An antibody Fv against a Bradyrhizobium ArsR regulator, variant by variant

The starting design was an antibody Fv, a pair of heavy and light variable domains, modelled against an ArsR family transcriptional regulator from Bradyrhizobium. Nothing was measured in a lab: the structures were predicted, and each effect was judged by how the model rated the interface.

Target sequence: MEAPTPGMQNPLRQARLYGYLIEREGALFHPGGSHPLCSAGMTRRMIEAGWLVKAGDRYELTPQAQERIAPRAMSSG

Starting design: VH: QVQLVQSGAEVKKPGASVKVSCKASGYTFTGNVMHWVRQAPGQGLEWMGYIFPGYGWAKYNEKFRGKATMTSDTSASTAYMELSSLRSDDTAVYYCAREASDSTAFDYWGQGTTVTVSS VL: DIVMTQSPSTLSASVGDRVTITCKASQDIGKHLAWYQQKPGKAPKLLISDATKLQSGVPSRFSGSGSGTEFTLTISSLQPDDFATYFCQQDGSDVWTFGQGTKLEIK

Modelled complex:
């Protein structure tokens, strides 16, 4: 898979930190968050690019993404 | 069918403010990000920022931080952009544009609002 | 910011011609590029998203290609209705930037 685009970096970092993200009213949030991380359009792009998968009401890193963004991959972004 | 209808043309003096409205219909207003784009006479398109209408959180192009204020009224399905301390180089057509649901391209645009700033 | 450079700035062509407009990104943007058509006095209209995805209602003579830093919009057989200015736009970051535009003039 390609490197994450700049717009993907923060949502993916938050997905790693919190284990999952949630969608509310067209935006993606970390659990307990009050500010949107990204739009629904960006969420679709991350799913299509293989970074996220929808598991029920939760959005999680794919196995490939977990391997790719282990500590060294996302610690700087 | 999705439609974005903007407020009418404005003629302003330097130093004044203007508030442009963008009324959305044909979709769930809070379900999509709303962007603002300007086009100075005879020039290209310039992205100004966006708002999440349901939460009122906005992100601005750094060039327009402090110049533009983006807000929304979910009960009226309307997005707003206010420009402050107008100068002659703020003369432009201002568009609202909806971000698509399956990409971050802009799939529907308002008709544009011409703001003319002249001394 | 990612700078988008279009070429040519102005293009004159005849009805029936094949027209190609190019767009270069200052950084790798993957496939995150859109094409818009704007006619005088009108708002832009989305033609293509994600470099190649034709929008509903857009004639099949329009096509997009490219990835990374170089992208093209092709009109296979130019029609009178295609007189317009065309913009590319990168949407691969948190800042959206447009190319400067290509004005297509029909001879």

Residues are numbered sequentially along each chain, not by an antibody numbering scheme. The heavy chain lay across the target's strands and a neighbouring loop. In CDR-H2, heavy F52 rested on target A27, P36, C38 and S39, heavy Y55 on target F29, and heavy W57 on target H35 and P36. Heavy V33 and E99 both met target S39, the glutamate through a hydrogen bond.

The two chains converged on a target helix, where R45 formed hydrogen bonds with heavy T104, light H32 and the backbone of light D91. Light H32 also touched target T5, and light D50 sat near the like charge of target E48.

The first variant changed G to Y at light position 92, in CDR-L3, and predicted affinity rose sharply. The glycine had only grazed target T5, P6, G7 and R45, whereas the tyrosine packed against T5 and P6. Aromatic rings sit well against proline, so the gain plausibly came from covering a surface that glycine could not reach. This variant became the current lead.

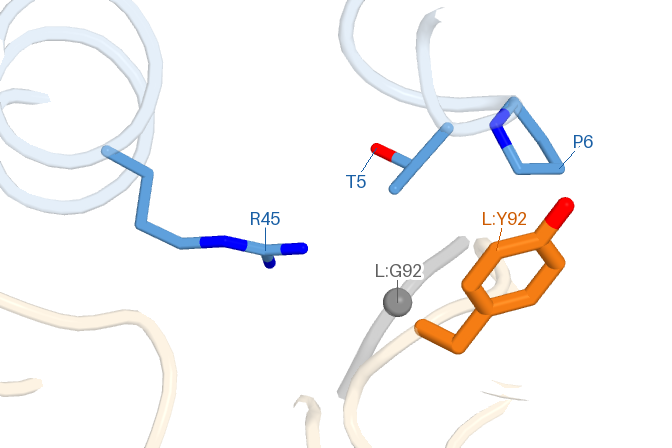
G to Y at light position 92 beside target T5, P6 and R45, with the old residue in gray, the new one in orange and the target's residues in blue. Dashes in these pictures mark polar contacts in a single prediction; the description keeps to bonds found in a majority of the models.

Next came T to A at heavy position 30, in CDR-H1, which gave a much poorer predicted binder than the current lead. Threonine had rested against target E25, and the shorter alanine hardly reached it. That contact may have mattered, or the threonine may have helped shape its own loop. Heavy T30 was retained.

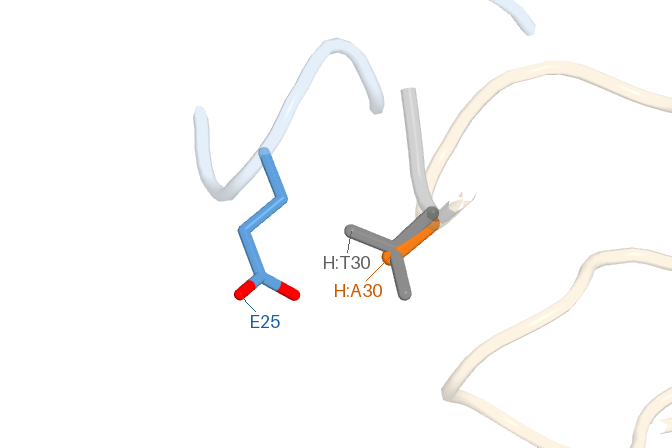
T to A at heavy position 30, next to target E25.

Another variant combined W to H at heavy position 57, S to Q at heavy position 103 and D to I at light position 94. It scored far below the current lead and was set aside. The tryptophan had covered target S34, H35 and P36, while the other two residues had made only glancing contacts. The model could not place the variant reliably, so its new contacts were unknown. Losing the broad indole ring was a plausible cause, though no substitution was isolated.

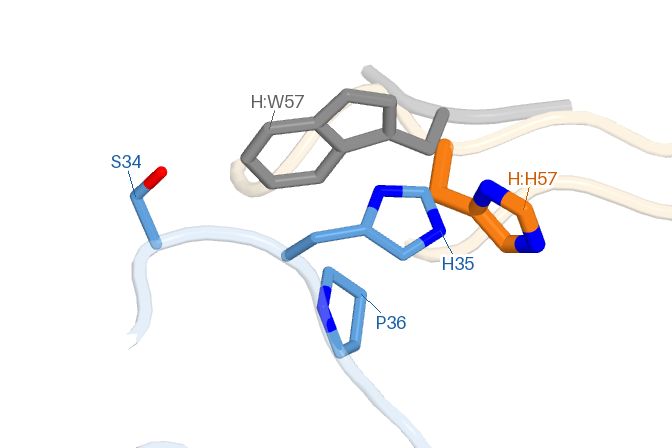
W to H at heavy position 57, overlaid on the earlier pose with target S34, H35 and P36.

S to Y at heavy position 101 and S to N at heavy position 103 were then combined with D to I at light position 94. Predicted binding was improved. Heavy S101, in CDR-H3, had barely reached the target, but the tyrosine lay against target A40 and R44, hydrogen-bonded to R44 and made a backbone-to-backbone hydrogen bond with G41. Light I94 settled against target P6, a nonpolar ring that the aspartate had only brushed. Heavy N103, like the serine before it, stayed at the fringe of target G41 and R45. The contacts pointed to the tyrosine and isoleucine, but the credit could not be divided. All three were carried into the current lead.

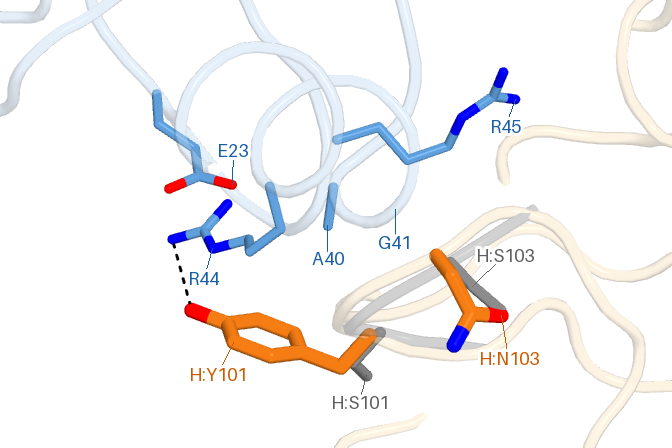
S to Y at heavy position 101 and S to N at heavy position 103, with target E23, A40, G41, R44 and R45.

A variant with F to L at heavy position 52, N to I at heavy position 103 and Y to F at light position 92 greatly underperformed the current lead in silico. It had no dependable pose and was dropped. Heavy F52 had spanned target A27, P36, C38 and S39, a patch that leucine might cover less well than a flat ring. However, polar groups were also removed near target R45 and beside T5 and P6, so the cause remained open.

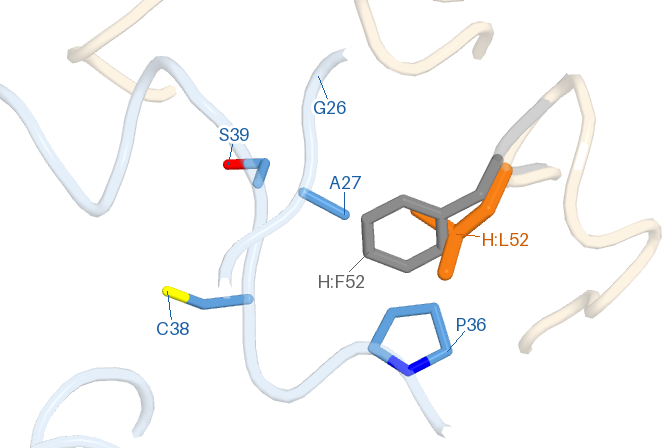
F to L at heavy position 52, superimposed on the earlier pose with target G26, A27, P36, C38 and S39.

With Y to N at heavy position 55, predicted affinity fell steeply. In the current lead, this tyrosine lay against target E25, F29 and P36 and hydrogen-bonded to the backbone of R24. The asparagine variant could not be positioned with confidence. Asparagine can form hydrogen bonds too, but it probably lacked both the reach and the ring surface needed here. The tyrosine stayed.

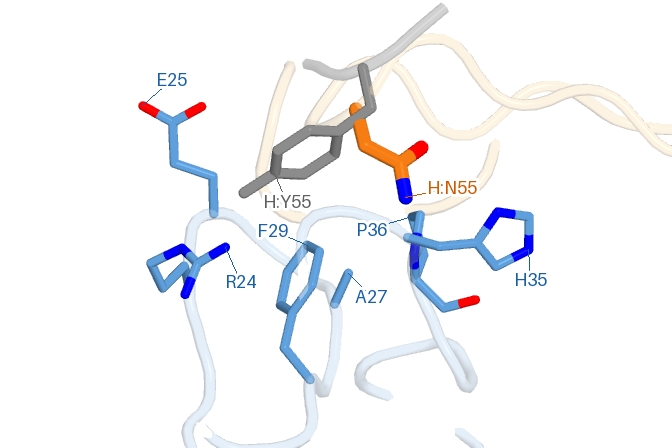
Y to N at heavy position 55, laid onto the earlier pose near target R24, E25, F29 and P36.

Changing N to E at heavy position 103 strongly reduced predicted binding. A negative charge near target R45 might look attractive, but the glutamate only skimmed G41 and R45, as the asparagine had. Elsewhere, a salt bridge between light K53 and target E48 disappeared. The local contacts did not explain so large a drop, although another acid may have been unwelcome in an already acidic part of the binder. The current lead kept its asparagine.

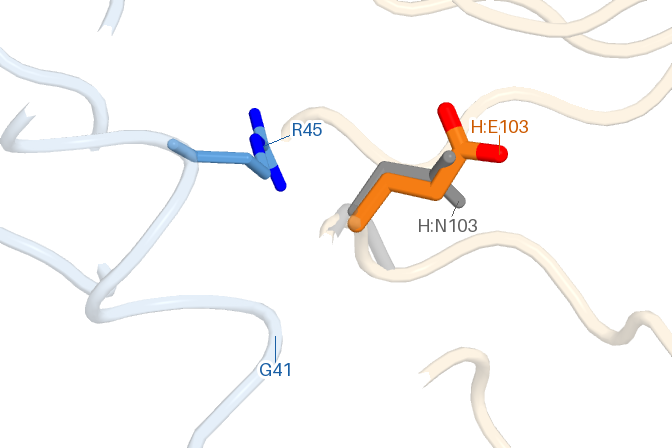
N to E at heavy position 103, beside target G41 and R45.

After A to S at heavy position 100, predicted binding was essentially unchanged. Both small residues made only marginal contact with target G41. Nearby, heavy Y101 lost its backbone hydrogen bond to target G41, and heavy D102 and T104 lost their packing against target R44 and G41, respectively. Those particular contacts were apparently dispensable. The substitution was not carried forward.

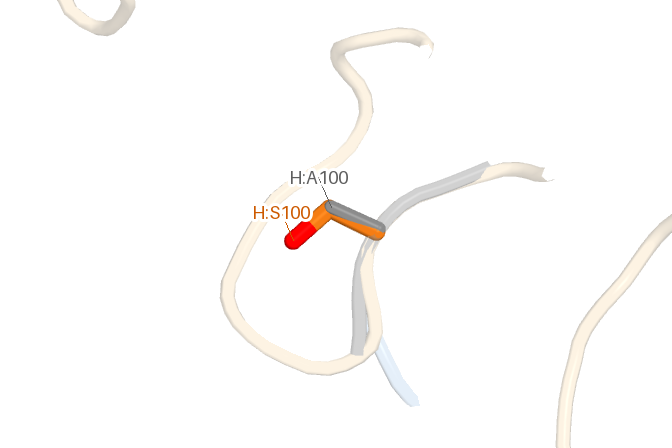
A to S at heavy position 100, with no target residue close enough to be drawn.

The next variant carried G to D at heavy position 54, W to Y at heavy position 57 and H to Y at light position 32. It was a far poorer predicted binder, and the current lead stood. Heavy D54, like the glycine, scarcely met target E25, and the ring at heavy position 57 shifted from target H35 to P36. Light Y32 still lay against target T5 and R45 but lacked the histidine's hydrogen bond to R45. Light S93 replaced light I94 against target P6, and heavy D102 came away from target R44. With so many changes, this variant alone could not show which was costly.

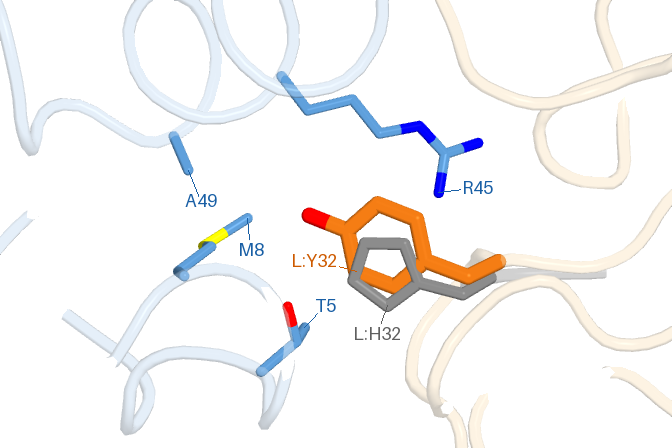
H to Y at light position 32, with target T5, M8, R45 and A49.

Combining W to R at heavy position 57, Y to N at light position 92 and I to T at light position 94 made predicted affinity fall markedly. The arginine hydrogen-bonded to target H35 and rested on P36, and light D91 gained a salt bridge with target R45. However, light N92 held only target T5, and light T94 barely reached P6 and G7. The smaller, polar residues had thus given up the packing around target P6, which, perhaps along with the missing tryptophan, may have outweighed the new bonds. None was kept.

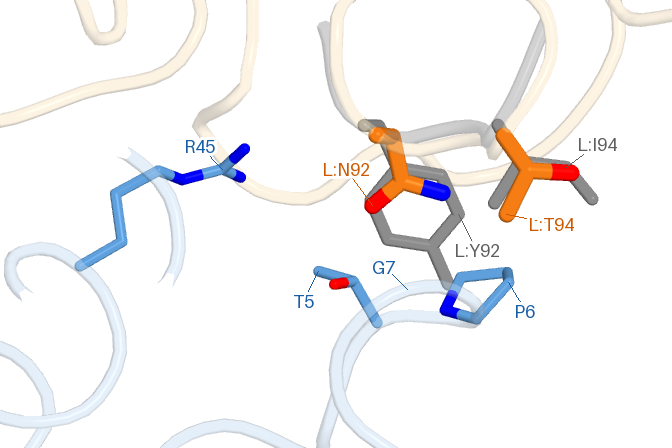
Y to N at light position 92 and I to T at light position 94, near target T5, P6, G7 and R45.

D to L at heavy position 102, D to E at light position 91 and I to L at light position 94 together scored far below the current lead. The Fv adopted a different pose. Heavy D102 had leaned on target R44, whereas the leucine hovered by E25, G26, A27 and A40. The backbone hydrogen bond from light position 91 moved from target R45 to R44, and light position 94 left target P6 for R45 and E48. The original arrangement seemed to have been disrupted, though no single substitution could be blamed. The variant was discarded.

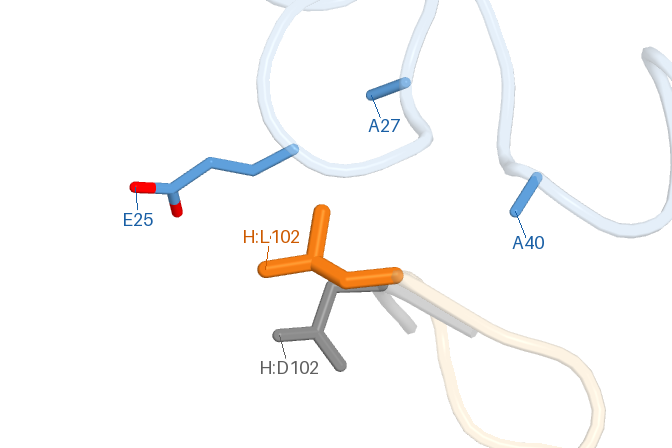
D to L at heavy position 102, with the earlier binder laid onto the new pose beside target E25, A27 and A40.

On its own, F to N at heavy position 52 greatly reduced predicted binding. The model found no reliable placement once the ring over target A27, P36, C38 and S39 gave way to a small amide. This suggested a need for a large nonpolar surface, consistent with the earlier leucine-containing variant. Heavy F52 remained.

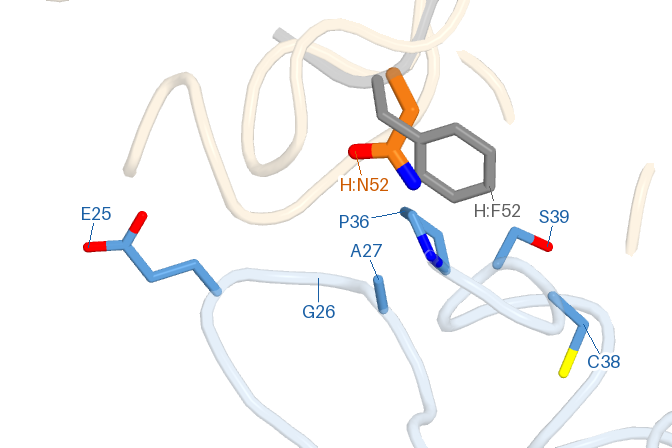
F to N at heavy position 52, overlaid on the earlier pose near target A27, P36, C38 and S39.

The variant with G to R at heavy position 54 underperformed in silico by a wide margin and was not kept. Glycine had only brushed target E25, and the arginine variant's pose was too uncertain for contacts to explain the result. Glycine permits backbone shapes that other residues resist, and CDR-H2 may have relied on that. The earlier variant with aspartate here fitted the same reading.

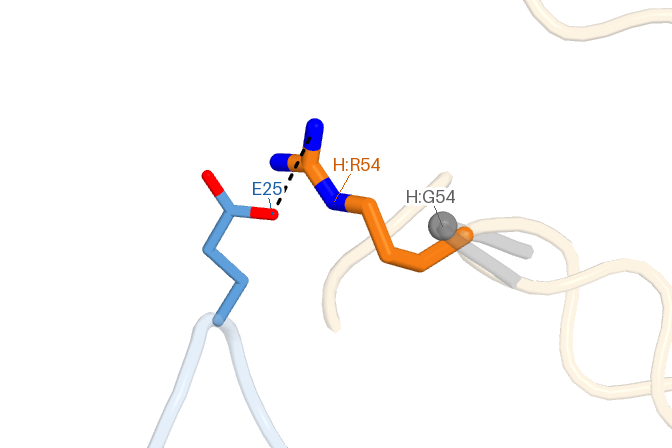
G to R at heavy position 54, near target E25.

Substituting G to D at heavy position 31 produced a much poorer predicted binder. The glycine had sat at the edge of target E25, G26 and A40, and the variant had no trustworthy pose. Aspartate might have crowded this approach or been repelled by target E25. The current lead was left as it was.

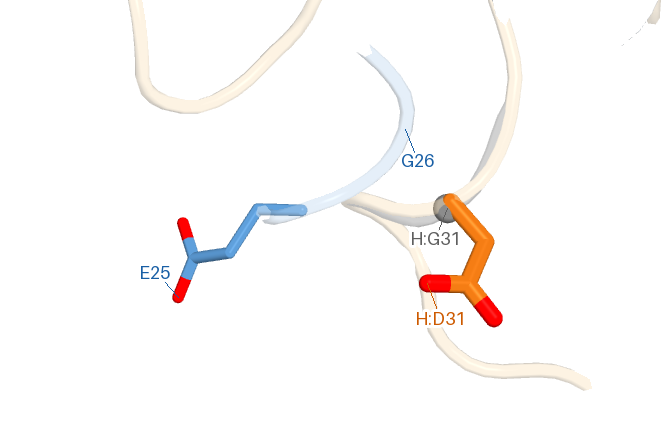
G to D at heavy position 31, superimposed on the earlier pose with target E25 and G26.

H to Y at light position 32, in CDR-L1, was then made alone, and it outperformed the current lead in silico. Like histidine, tyrosine packed against target T5 and R45, though without the hydrogen bond to R45. That arginine gained a salt bridge with light D91 and lost its packing against heavy T104. The larger ring may have helped seat the arginine beside the light chain's acids. This variant became the current lead, and it suggested that the earlier trio containing light Y32 had suffered from its heavy-chain substitutions or from the combination.

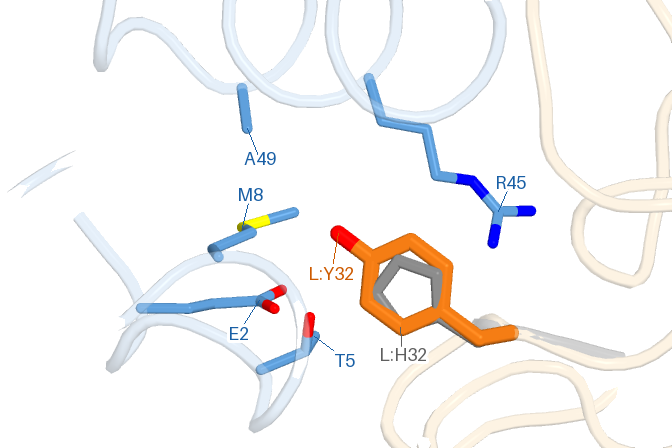
H to Y at light position 32, among target E2, T5, M8, R45 and A49.

Predicted affinity fell a long way with E to H at heavy position 99. The glutamate had hydrogen-bonded to target S39, and the histidine variant could not be placed with any certainty. A carboxylate is a good partner for a serine, and a bulkier, mostly neutral ring probably could not reproduce its geometry. Heavy E99 was retained.

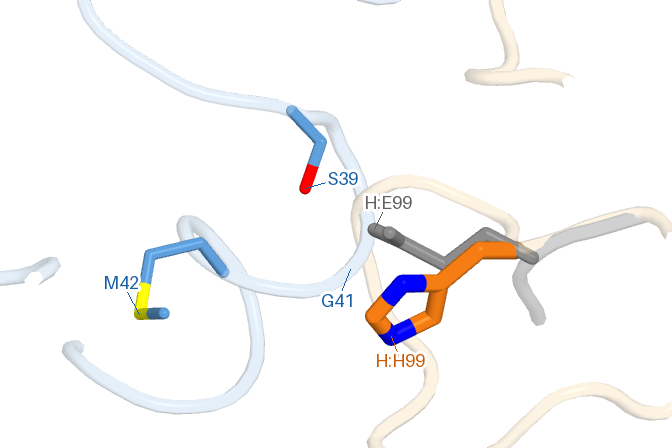
E to H at heavy position 99, laid onto the earlier pose with target S39, G41 and M42.

A light-chain variant combined Y to F at position 32, D to T at position 50 and Y to L at position 92. It scored far below the current lead and was dropped, with no reliable pose to inspect. Light D50, despite its closeness to target E48, had formed a salt bridge with target R45, so threonine removed an attraction along with a possible repulsion. The tyrosines had lain against target T5, P6 and R45, and any of the three substitutions could have contributed.

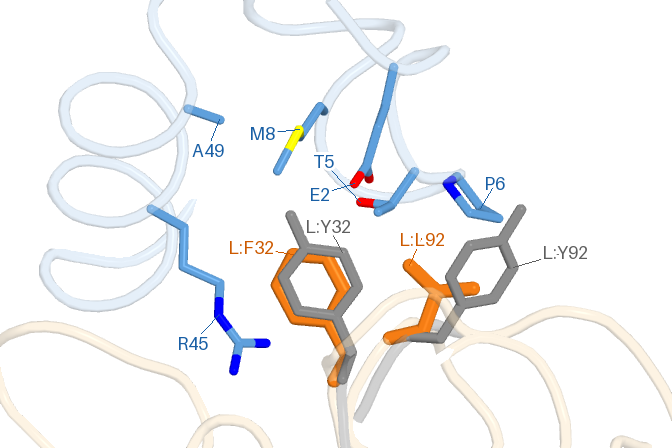
Y to F at light position 32 and Y to L at light position 92, overlaid on the earlier pose near target T5, P6, M8 and R45.

The best design overall was the lead that gained light Y32, a far better predicted binder than the start, with a confidently modelled interface. Its heavy chain carried S to Y at position 101 and S to N at position 103. Its light chain carried H to Y at position 32, G to Y at position 92 and D to I at position 94.

Final design: VH: QVQLVQSGAEVKKPGASVKVSCKASGYTFTGNVMHWVRQAPGQGLEWMGYIFPGYGWAKYNEKFRGKATMTSDTSASTAYMELSSLRSDDTAVYYCAREAYDNTAFDYWGQGTTVTVSS VL: DIVMTQSPSTLSASVGDRVTITCKASQDIGKYLAWYQQKPGKAPKLLISDATKLQSGVPSRFSGSGSGTEFTLTISSLQPDDFATYFCQQDYSIVWTFGQGTKLEIK

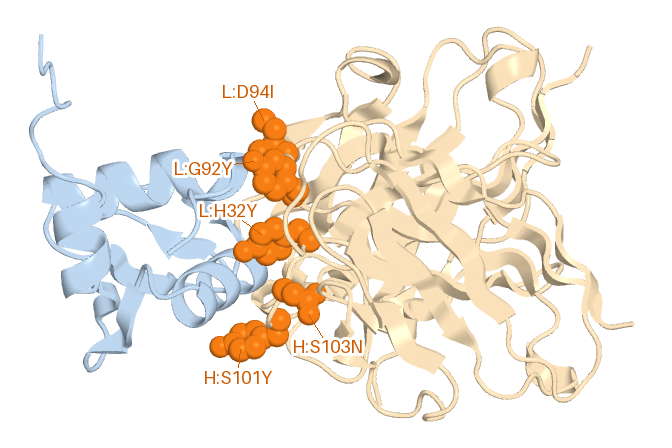
The whole final complex, with the target in pale blue, the binder in pale orange and the side chains that differ from the start as orange spheres.

Against this target, the predictions favored broad aromatic contacts supported by well-placed polar groups. Heavy F52, Y55 and W57 covered the target's strands and loop around P36, while heavy E99 supplied a hydrogen bond to target S39. On the helix, heavy Y101 met target A40 and R44, and target R45 was surrounded by the ring of light Y32, the acids light D50 and D91, and heavy N103 and T104. Around target T5 and P6, the preference was for aromatic or nonpolar bulk, provided by light Y92 and I94.

The predictions argued against small polar replacements for heavy F52 or Y55, charged side chains in place of heavy G31 or G54, alanine at heavy position 30, histidine at heavy position 99 and glutamate at heavy position 103. The case for keeping heavy W57 and Y101 and light D50, D91 and I94 was less direct, since they changed only in combinations. Overall, the models favored adding packing where a side chain barely reached the target, while preserving the existing aromatic contacts and the glycines beside target E25.